User: What is the target?

Model: It is a HigA2-like helix-turn-helix domain-containing protein from Halomonas tianxiuensis, possibly just one domain of it.

User: Here is its sequence: MENHEYGTTHFQRGTSRPPRSCPDLDVRDLEKRTRLMRIVTRLIAVSDLGCREIARRAGLPAQKISDLLAGRLEHLSLDELRLVYHTIDPEGALNY

And the starting nanobody: EVQLVESGGGLVQAGGSLRLSCVASGIIVRDYGLAWYRQPPGNERDWVATIHFTLAAYADSVKGRFTVSRDNAKNTLYLQMNSLEPEDTATYYCWDSQEDIWGQGTLVTVSS

Where do they meet?

Model: The target's site takes in helical Arg56 and Arg57, the loop from Gly59 to Pro61, and a helical face running from Asp79 to Thr87. All structures and binding outcomes here are computed, not measured. Numbering runs sequentially along each chain, without an antibody scheme.

User: What happens with Y32G and S97D in the nanobody?

Model: Tyr32 in CDR1 rests against target Arg56 and Arg57, hydrogen-bonding to the latter, while Ser97 in CDR3 hydrogen-bonds with Arg56. The pair is predicted to impair binding severely, so the start remains the working design. No reliable pose emerges, leaving the cause open, although glycine does remove an entire contacting ring.

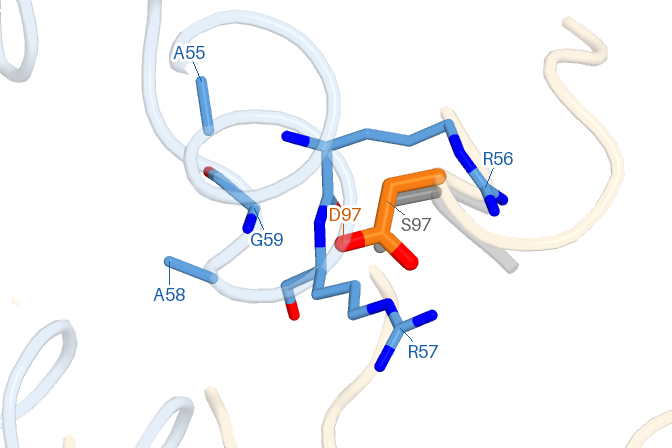
S97D overlaid on the earlier pose near target Arg56 and Arg57, with the old side chain gray, the new orange and the target blue. Here and below, any dashes link polar atoms that lie close in one sampled model; only those that persist from model to model count as bonds in the text.

User: And Y32W with T50N?

Model: Besides Tyr32, this changes Thr50 in CDR2, which hydrogen-bonds to the target's Gly59 backbone and touches Leu83. Binding is predicted to be greatly impaired. The placement is too uncertain to show whether either larger side chain crowds the interface.

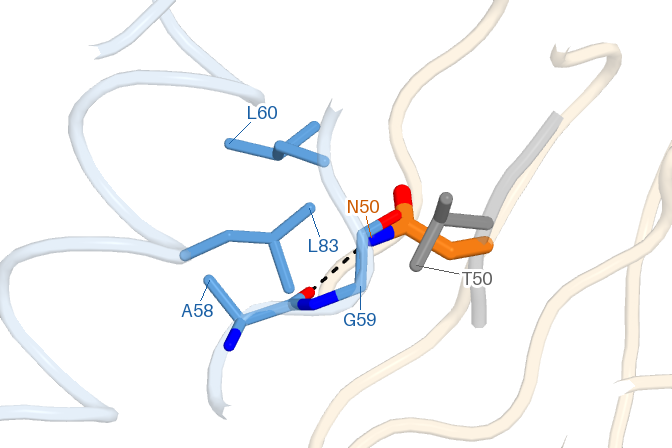
T50N beside target Gly59 and Leu83.

User: What about I28N, L55I, A56T and S97T?

Model: Ile28 has no lasting contact. In CDR2, Leu55 lies against target Arg82, Leu83 and His86, and Ala56 grazes Asp79. Ser97 bonds with target Arg56. This variant is predicted to improve binding and becomes the working design.

Ile55 adds target Asp79 to its partners, Thr97 meets Arg57 and Gly59, and binder Asp100 reaches Arg56. Some contacts go, including binder Phe53's with target His86. The branched side chains at 55 and 97 may fit more snugly, but no mutation is tested alone.

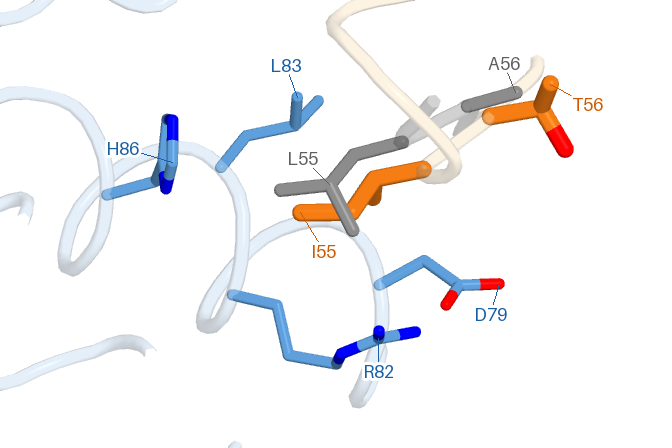
L55I and A56T with target Asp79, Arg82, Leu83 and His86.

User: How do G33P and T54G fare?

Model: In the working design, Gly33 makes no persistent contact and Thr54 only brushes target Arg82. Together the mutations are predicted to improve binding, and both are carried forward.

Pro33 settles against target Arg57, Phe53 meets His86 and Thr87, and Thr97 bonds to the Arg56 backbone, though a few other contacts fade. Proline may stiffen CDR1, while glycine, itself clear of the target, may let CDR2 turn to seat Phe53.

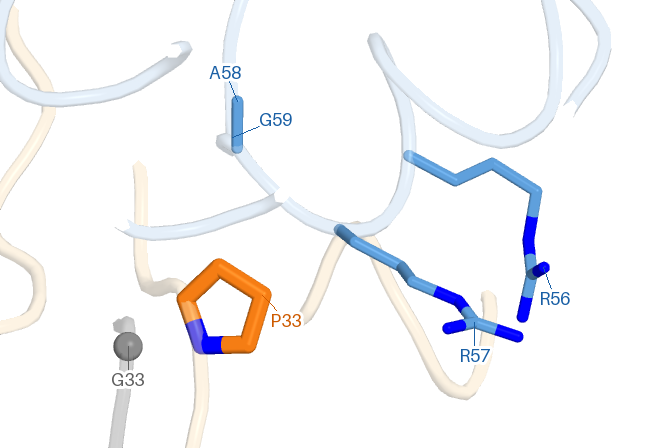
G33P beside target Arg56 to Gly59.

User: What do V29I, R30S and Y58F do?

Model: Val29 and Arg30 in CDR1 stay off the target, and Tyr58 in CDR2 skims its Glu80. The set is predicted to impair binding and is dropped. Phe58 skims Glu80 too, and binder Thr50 and Ala57 even gain contacts, so the interface offers no explanation.

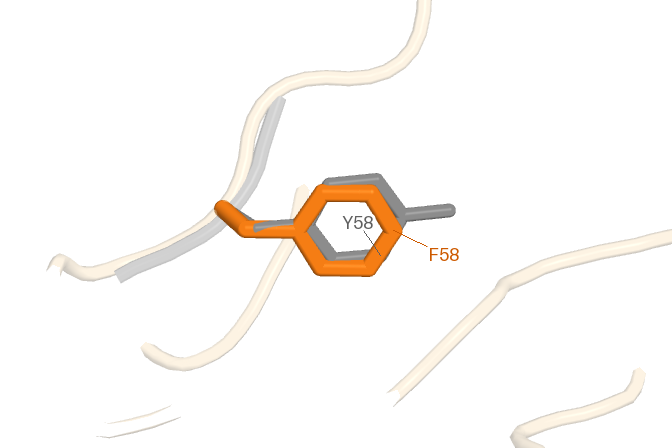
Y58F, with no target residue near enough to draw.

User: Suppose we take P33E, F53M, I55V and Q98R?

Model: Pro33 touches target Arg57, Phe53 covers His86 and Thr87, Ile55 spans Asp79 to His86, and Gln98's backbone bonds to Arg56. These mutations are predicted to impair binding sharply.

Val55 keeps the same partners and Glu33 shifts to target Ala58 and Gly59, but Met53 hardly reaches His86, and Arg98 loses the bond. Losing the ring and putting a positive charge near target Arg56 could both contribute.

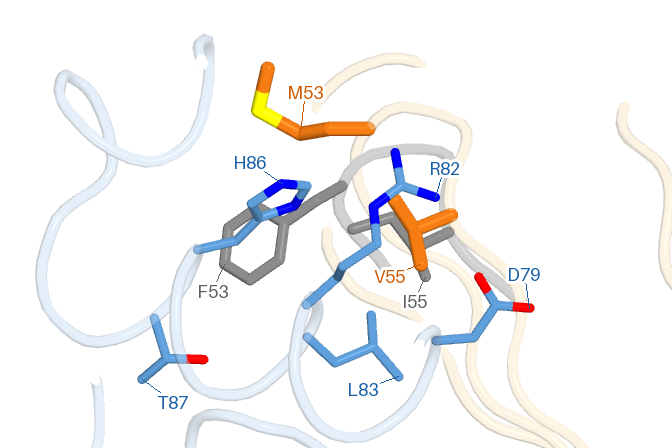
I55V and F53M with target Asp79, Arg82, Leu83, His86 and Thr87.

User: What about H52Y and T97S?

Model: His52 lightly touches target Arg57 and Leu83, while Thr97 bonds to the Arg56 backbone and presses against Gly59. The variant is predicted to impair binding. Tyr52 remains peripheral, and Ser97 keeps the bond but leaves Gly59, suggesting that threonine's methyl group fills useful space.

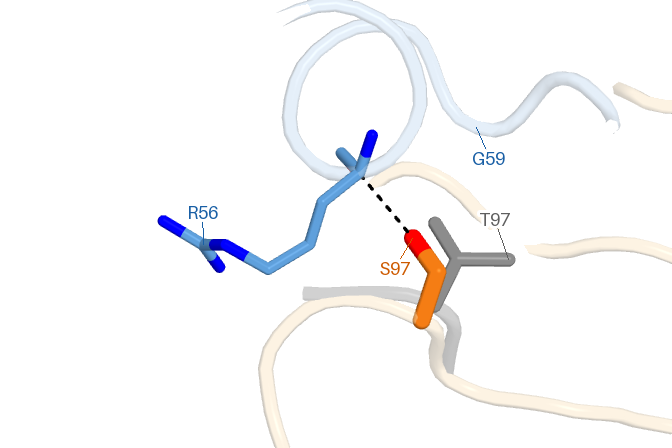
T97S near target Arg56 and Gly59.

User: And T50V, F53V, I55F and Y58N, all in CDR2?

Model: Thr50 bonds to target Gly59, Phe53 and Ile55 cover the helical face, and Tyr58 grazes Glu80. Here binding is predicted to be heavily impaired.

Val50 has no hydroxyl to make the bond, Val53 misses target Thr87, and Asn58 is out of contact. Phe55 keeps isoleucine's partners, but Gln98's backbone bond disappears. The losses probably add up.

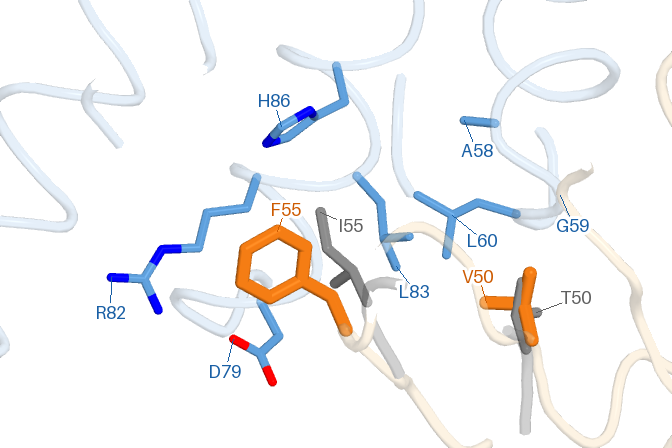
I55F and T50V with target Gly59, Asp79, Arg82, Leu83 and His86.

User: What comes of A35E, T50S, I55F and T97R?

Model: Ala35 just reaches target Gly59, which Thr50 and Thr97 also contact, and Ile55 sits by Leu83. The combination is predicted to impair binding badly. It has no dependable pose, so one can only suspect that long, charged side chains fit poorly around Gly59.

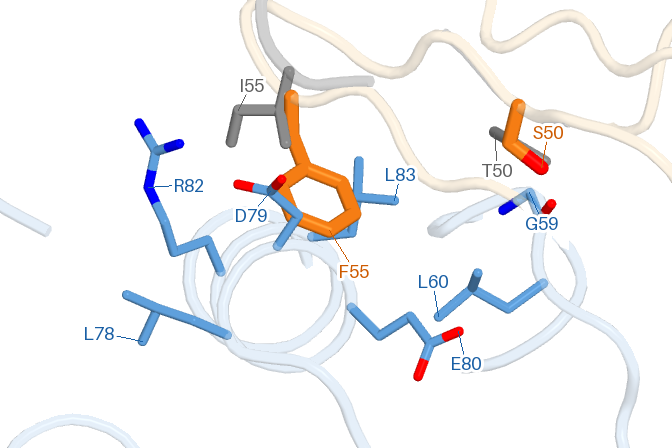
I55F and T50S overlaid on the earlier pose, near target Gly59 and Leu83.

User: How about R30S, Y58T and E99L?

Model: Neither Arg30 nor CDR3's Glu99 holds a contact, and Tyr58 only skims target Glu80. These are predicted to improve binding, and all join the working design.

Ser30 and Thr58 stay clear of the target, and Leu99 merely brushes its Arg56, so contacts do not account for the gain. R30S also appears in an earlier rejected variant, and its own effect is unknown.

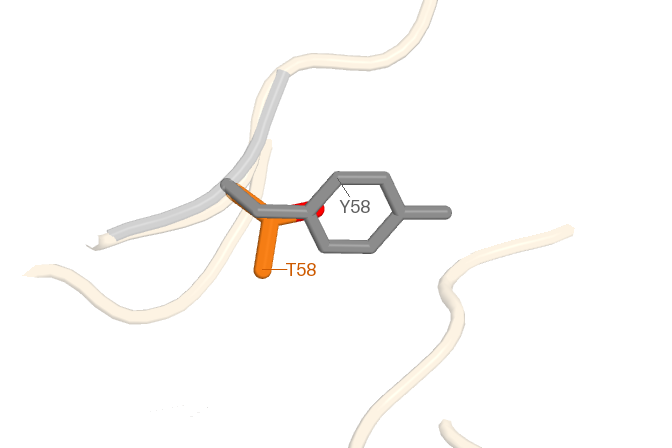
Y58T, with no target residue within drawing range.

User: What follows from I55F with T97I?

Model: Ile55 touches target Asp79, Arg82, Leu83 and His86. Thr97 now rests against both Arg56 and Gly59, bonding to the Arg56 backbone. The pair is predicted to impair binding considerably.

Ile97 retains the packing without the hydrogen bond, and Phe55 loses target Asp79. Phe53 also leaves Thr87, and Gln98's bond goes. The missing hydroxyl and bulkier ring may unsettle both loops.

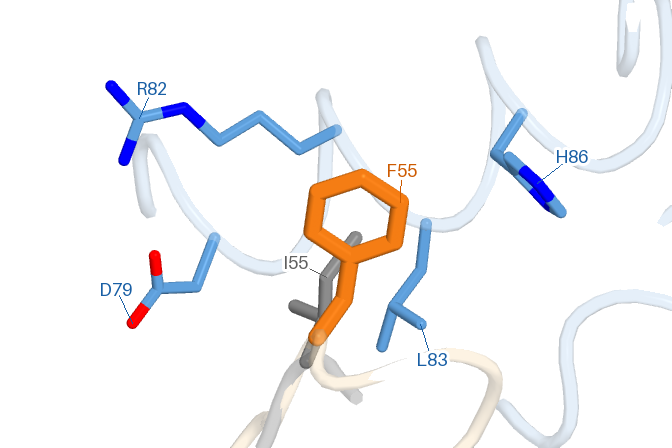
I55F against target Asp79, Arg82, Leu83 and His86.

User: And P33K, A35V and T56N?

Model: Pro33 leans on target Arg57, while Ala35 and Thr56 graze Gly59 and Asp79, respectively. This variant is predicted to impair binding greatly.

Lys33 stays against target Arg57, bringing like charges together, and Val35 presses on Gly59. Thr97 loses its packing and Gln98 its bond, so the larger valine may be displacing CDR3.

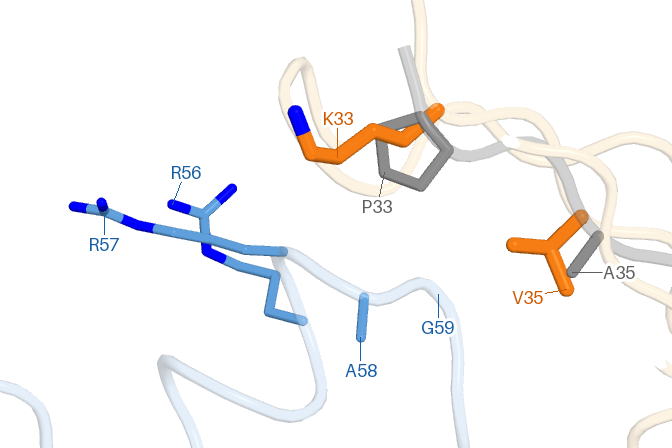
P33K and A35V near target Arg56 to Gly59.

User: What about F53I, I55V and T97V?

Model: Phe53 and Ile55 share target His86, and Thr97 bonds to the Arg56 backbone. With these mutations, binding is predicted to be strongly impaired.

Ile53 disengages and Val55 falls short of target His86, probably leaving it uncovered. Val97 bonds to Arg56 through its own backbone but lacks threonine's hydroxyl.

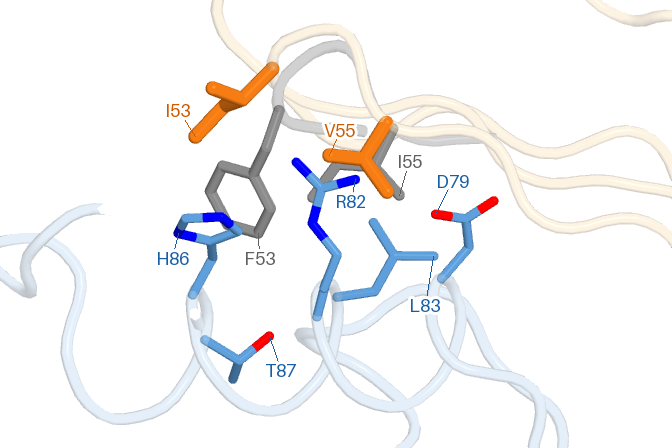
I55V and F53I with target Leu83, His86 and Thr87.

User: Then P33G, F53V, T97D and L99V?

Model: Pro33 meets target Arg57, Phe53 meets His86 and Thr87, Thr97 meets Arg56 and Gly59, and Leu99 brushes Arg56. The set is predicted to impair binding severely, with no trustworthy pose to interpret. As in the first variant, aspartate at 97 brings no evident benefit from the nearby target arginines.

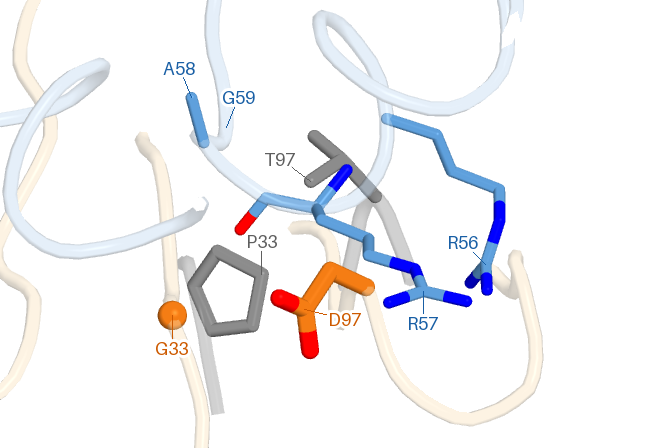
T97D and P33G beside target Arg56 to Gly59.

User: How do H52Y, F53K and T97S perform?

Model: His52 is at the margin of target Arg57 and Leu83, Phe53 covers His86 and Thr87, and Thr97 touches Arg56 and Gly59. Together they are predicted to impair binding.

Lys53 loses contact, and Ser97 keeps only its hydrogen bond. Tyr52 takes over target His86 and Thr87, perhaps partly replacing the lost ring.

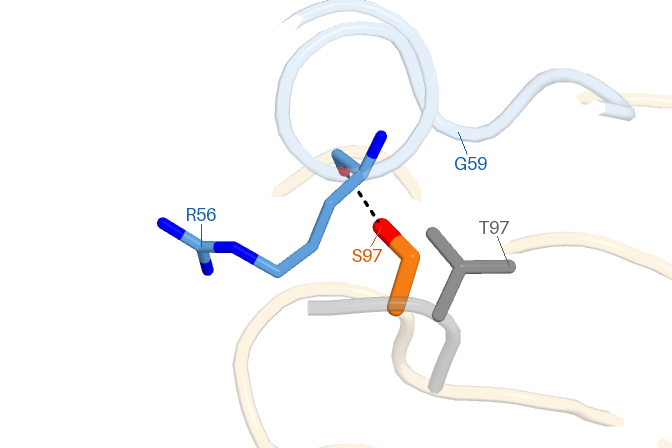
T97S with target Arg56 and Gly59.

User: What about F53R, T56D, T97G and Q98N?

Model: Phe53 lies over target His86 and Thr87, Thr56 is near Asp79, and Thr97 and Gln98 both bond with Arg56. Binding is predicted to be much impaired.

Arg53 only grazes target Pro90, Asp56 puts a negative charge by Asp79, and Gly97 nearly loses Arg56, all plausible costs. Asn98 preserves the backbone bond, which needs no particular side chain.

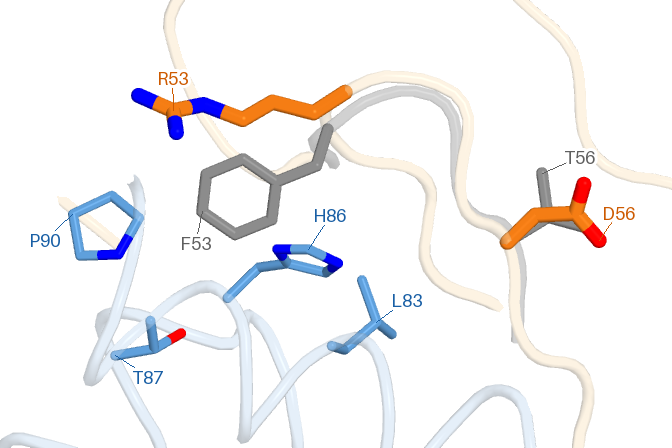
F53R and T56D near target His86, Thr87 and Pro90.

User: And F53K with T97S, leaving His52 alone?

Model: The old contacts are again Phe53's with target His86 and Thr87, and Thr97's with Arg56 and Gly59. This pair is predicted to impair binding steeply.

Lys53 is disengaged, and Ser97 holds target Arg56 but not Gly59. The version that also carries H52Y suffers less, supporting the inference that a ring over His86 and Thr87 matters.

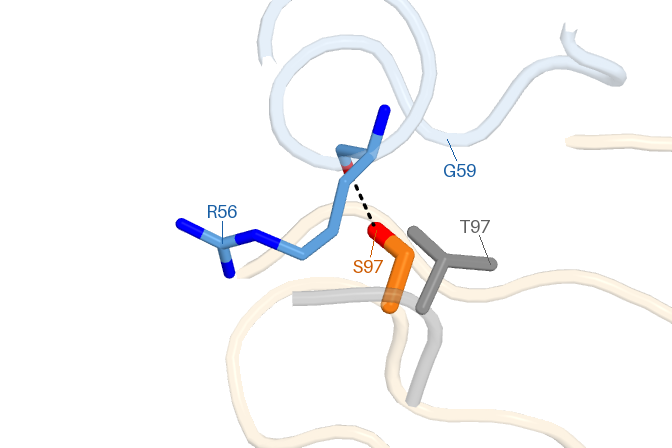
T97S next to target Arg56 and Gly59.

User: What happens with F53I and Q98R?

Model: Phe53 reaches target His86 and Thr87, and Gln98's backbone bonds to Arg56. The mutations are predicted to impair binding by a wide margin.

Ile53 touches only target His86, which Ile55 now loses. Arg98 keeps the bond but may be repelled by Arg56. Hydrophobicity alone seems insufficient at 53, though the effects are not separated.

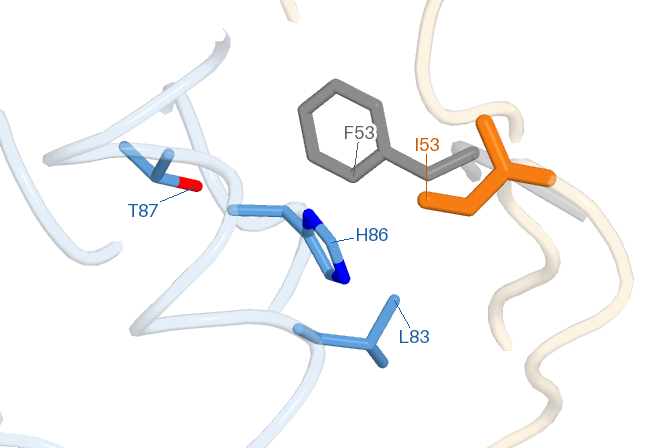
F53I with target Leu83, His86 and Thr87.

User: Which design is best overall?

Model: It is the working design carrying I28N, R30S, G33P, T54G, L55I, A56T, Y58T, S97T and E99L. Its modelled interface is confident, and it is predicted to improve binding greatly over the start.

Its sequence is: EVQLVESGGGLVQAGGSLRLSCVASGINVSDYPLAWYRQPPGNERDWVATIHFGITATADSVKGRFTVSRDNAKNTLYLQMNSLEPEDTATYYCWDTQLDIWGQGTLVTVSS

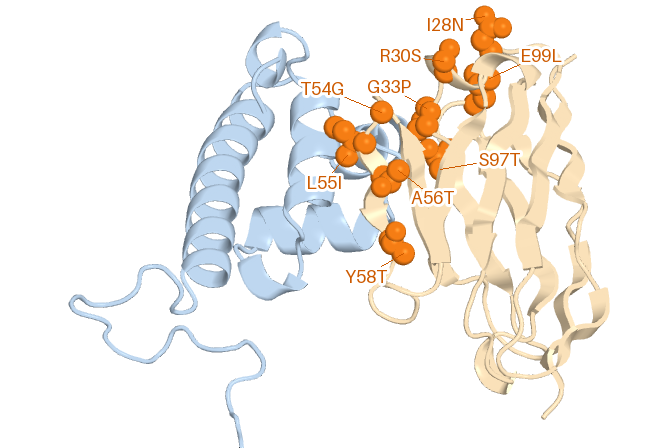
The final complex, with the target pale blue, the binder pale orange and the side chains changed from the start as orange spheres.

User: So what does this target want from a binder?

Model: Around the target's loop, the predictions favor compact residues that can bond to exposed backbone: Thr50 at Gly59, and Thr97 at Arg56, where it also supplies packing. The binder's Gln98 backbone holds target Arg56, Pro33 rests against Arg57, and framework Trp47 covers Leu60 and Pro61.

On the helical face, they favor an aromatic ring, Phe53, over target His86 and Thr87, and a medium-sized branched side chain, Ile55, across Asp79, Arg82, Leu83 and His86.

They disfavor losing that ring, replacing either threonine, resizing Ile55, enlarging Ala35, and placing like charges beside the target's arginines or Asp79. Because every variant combines mutations, these are patterns rather than proven effects of single residues.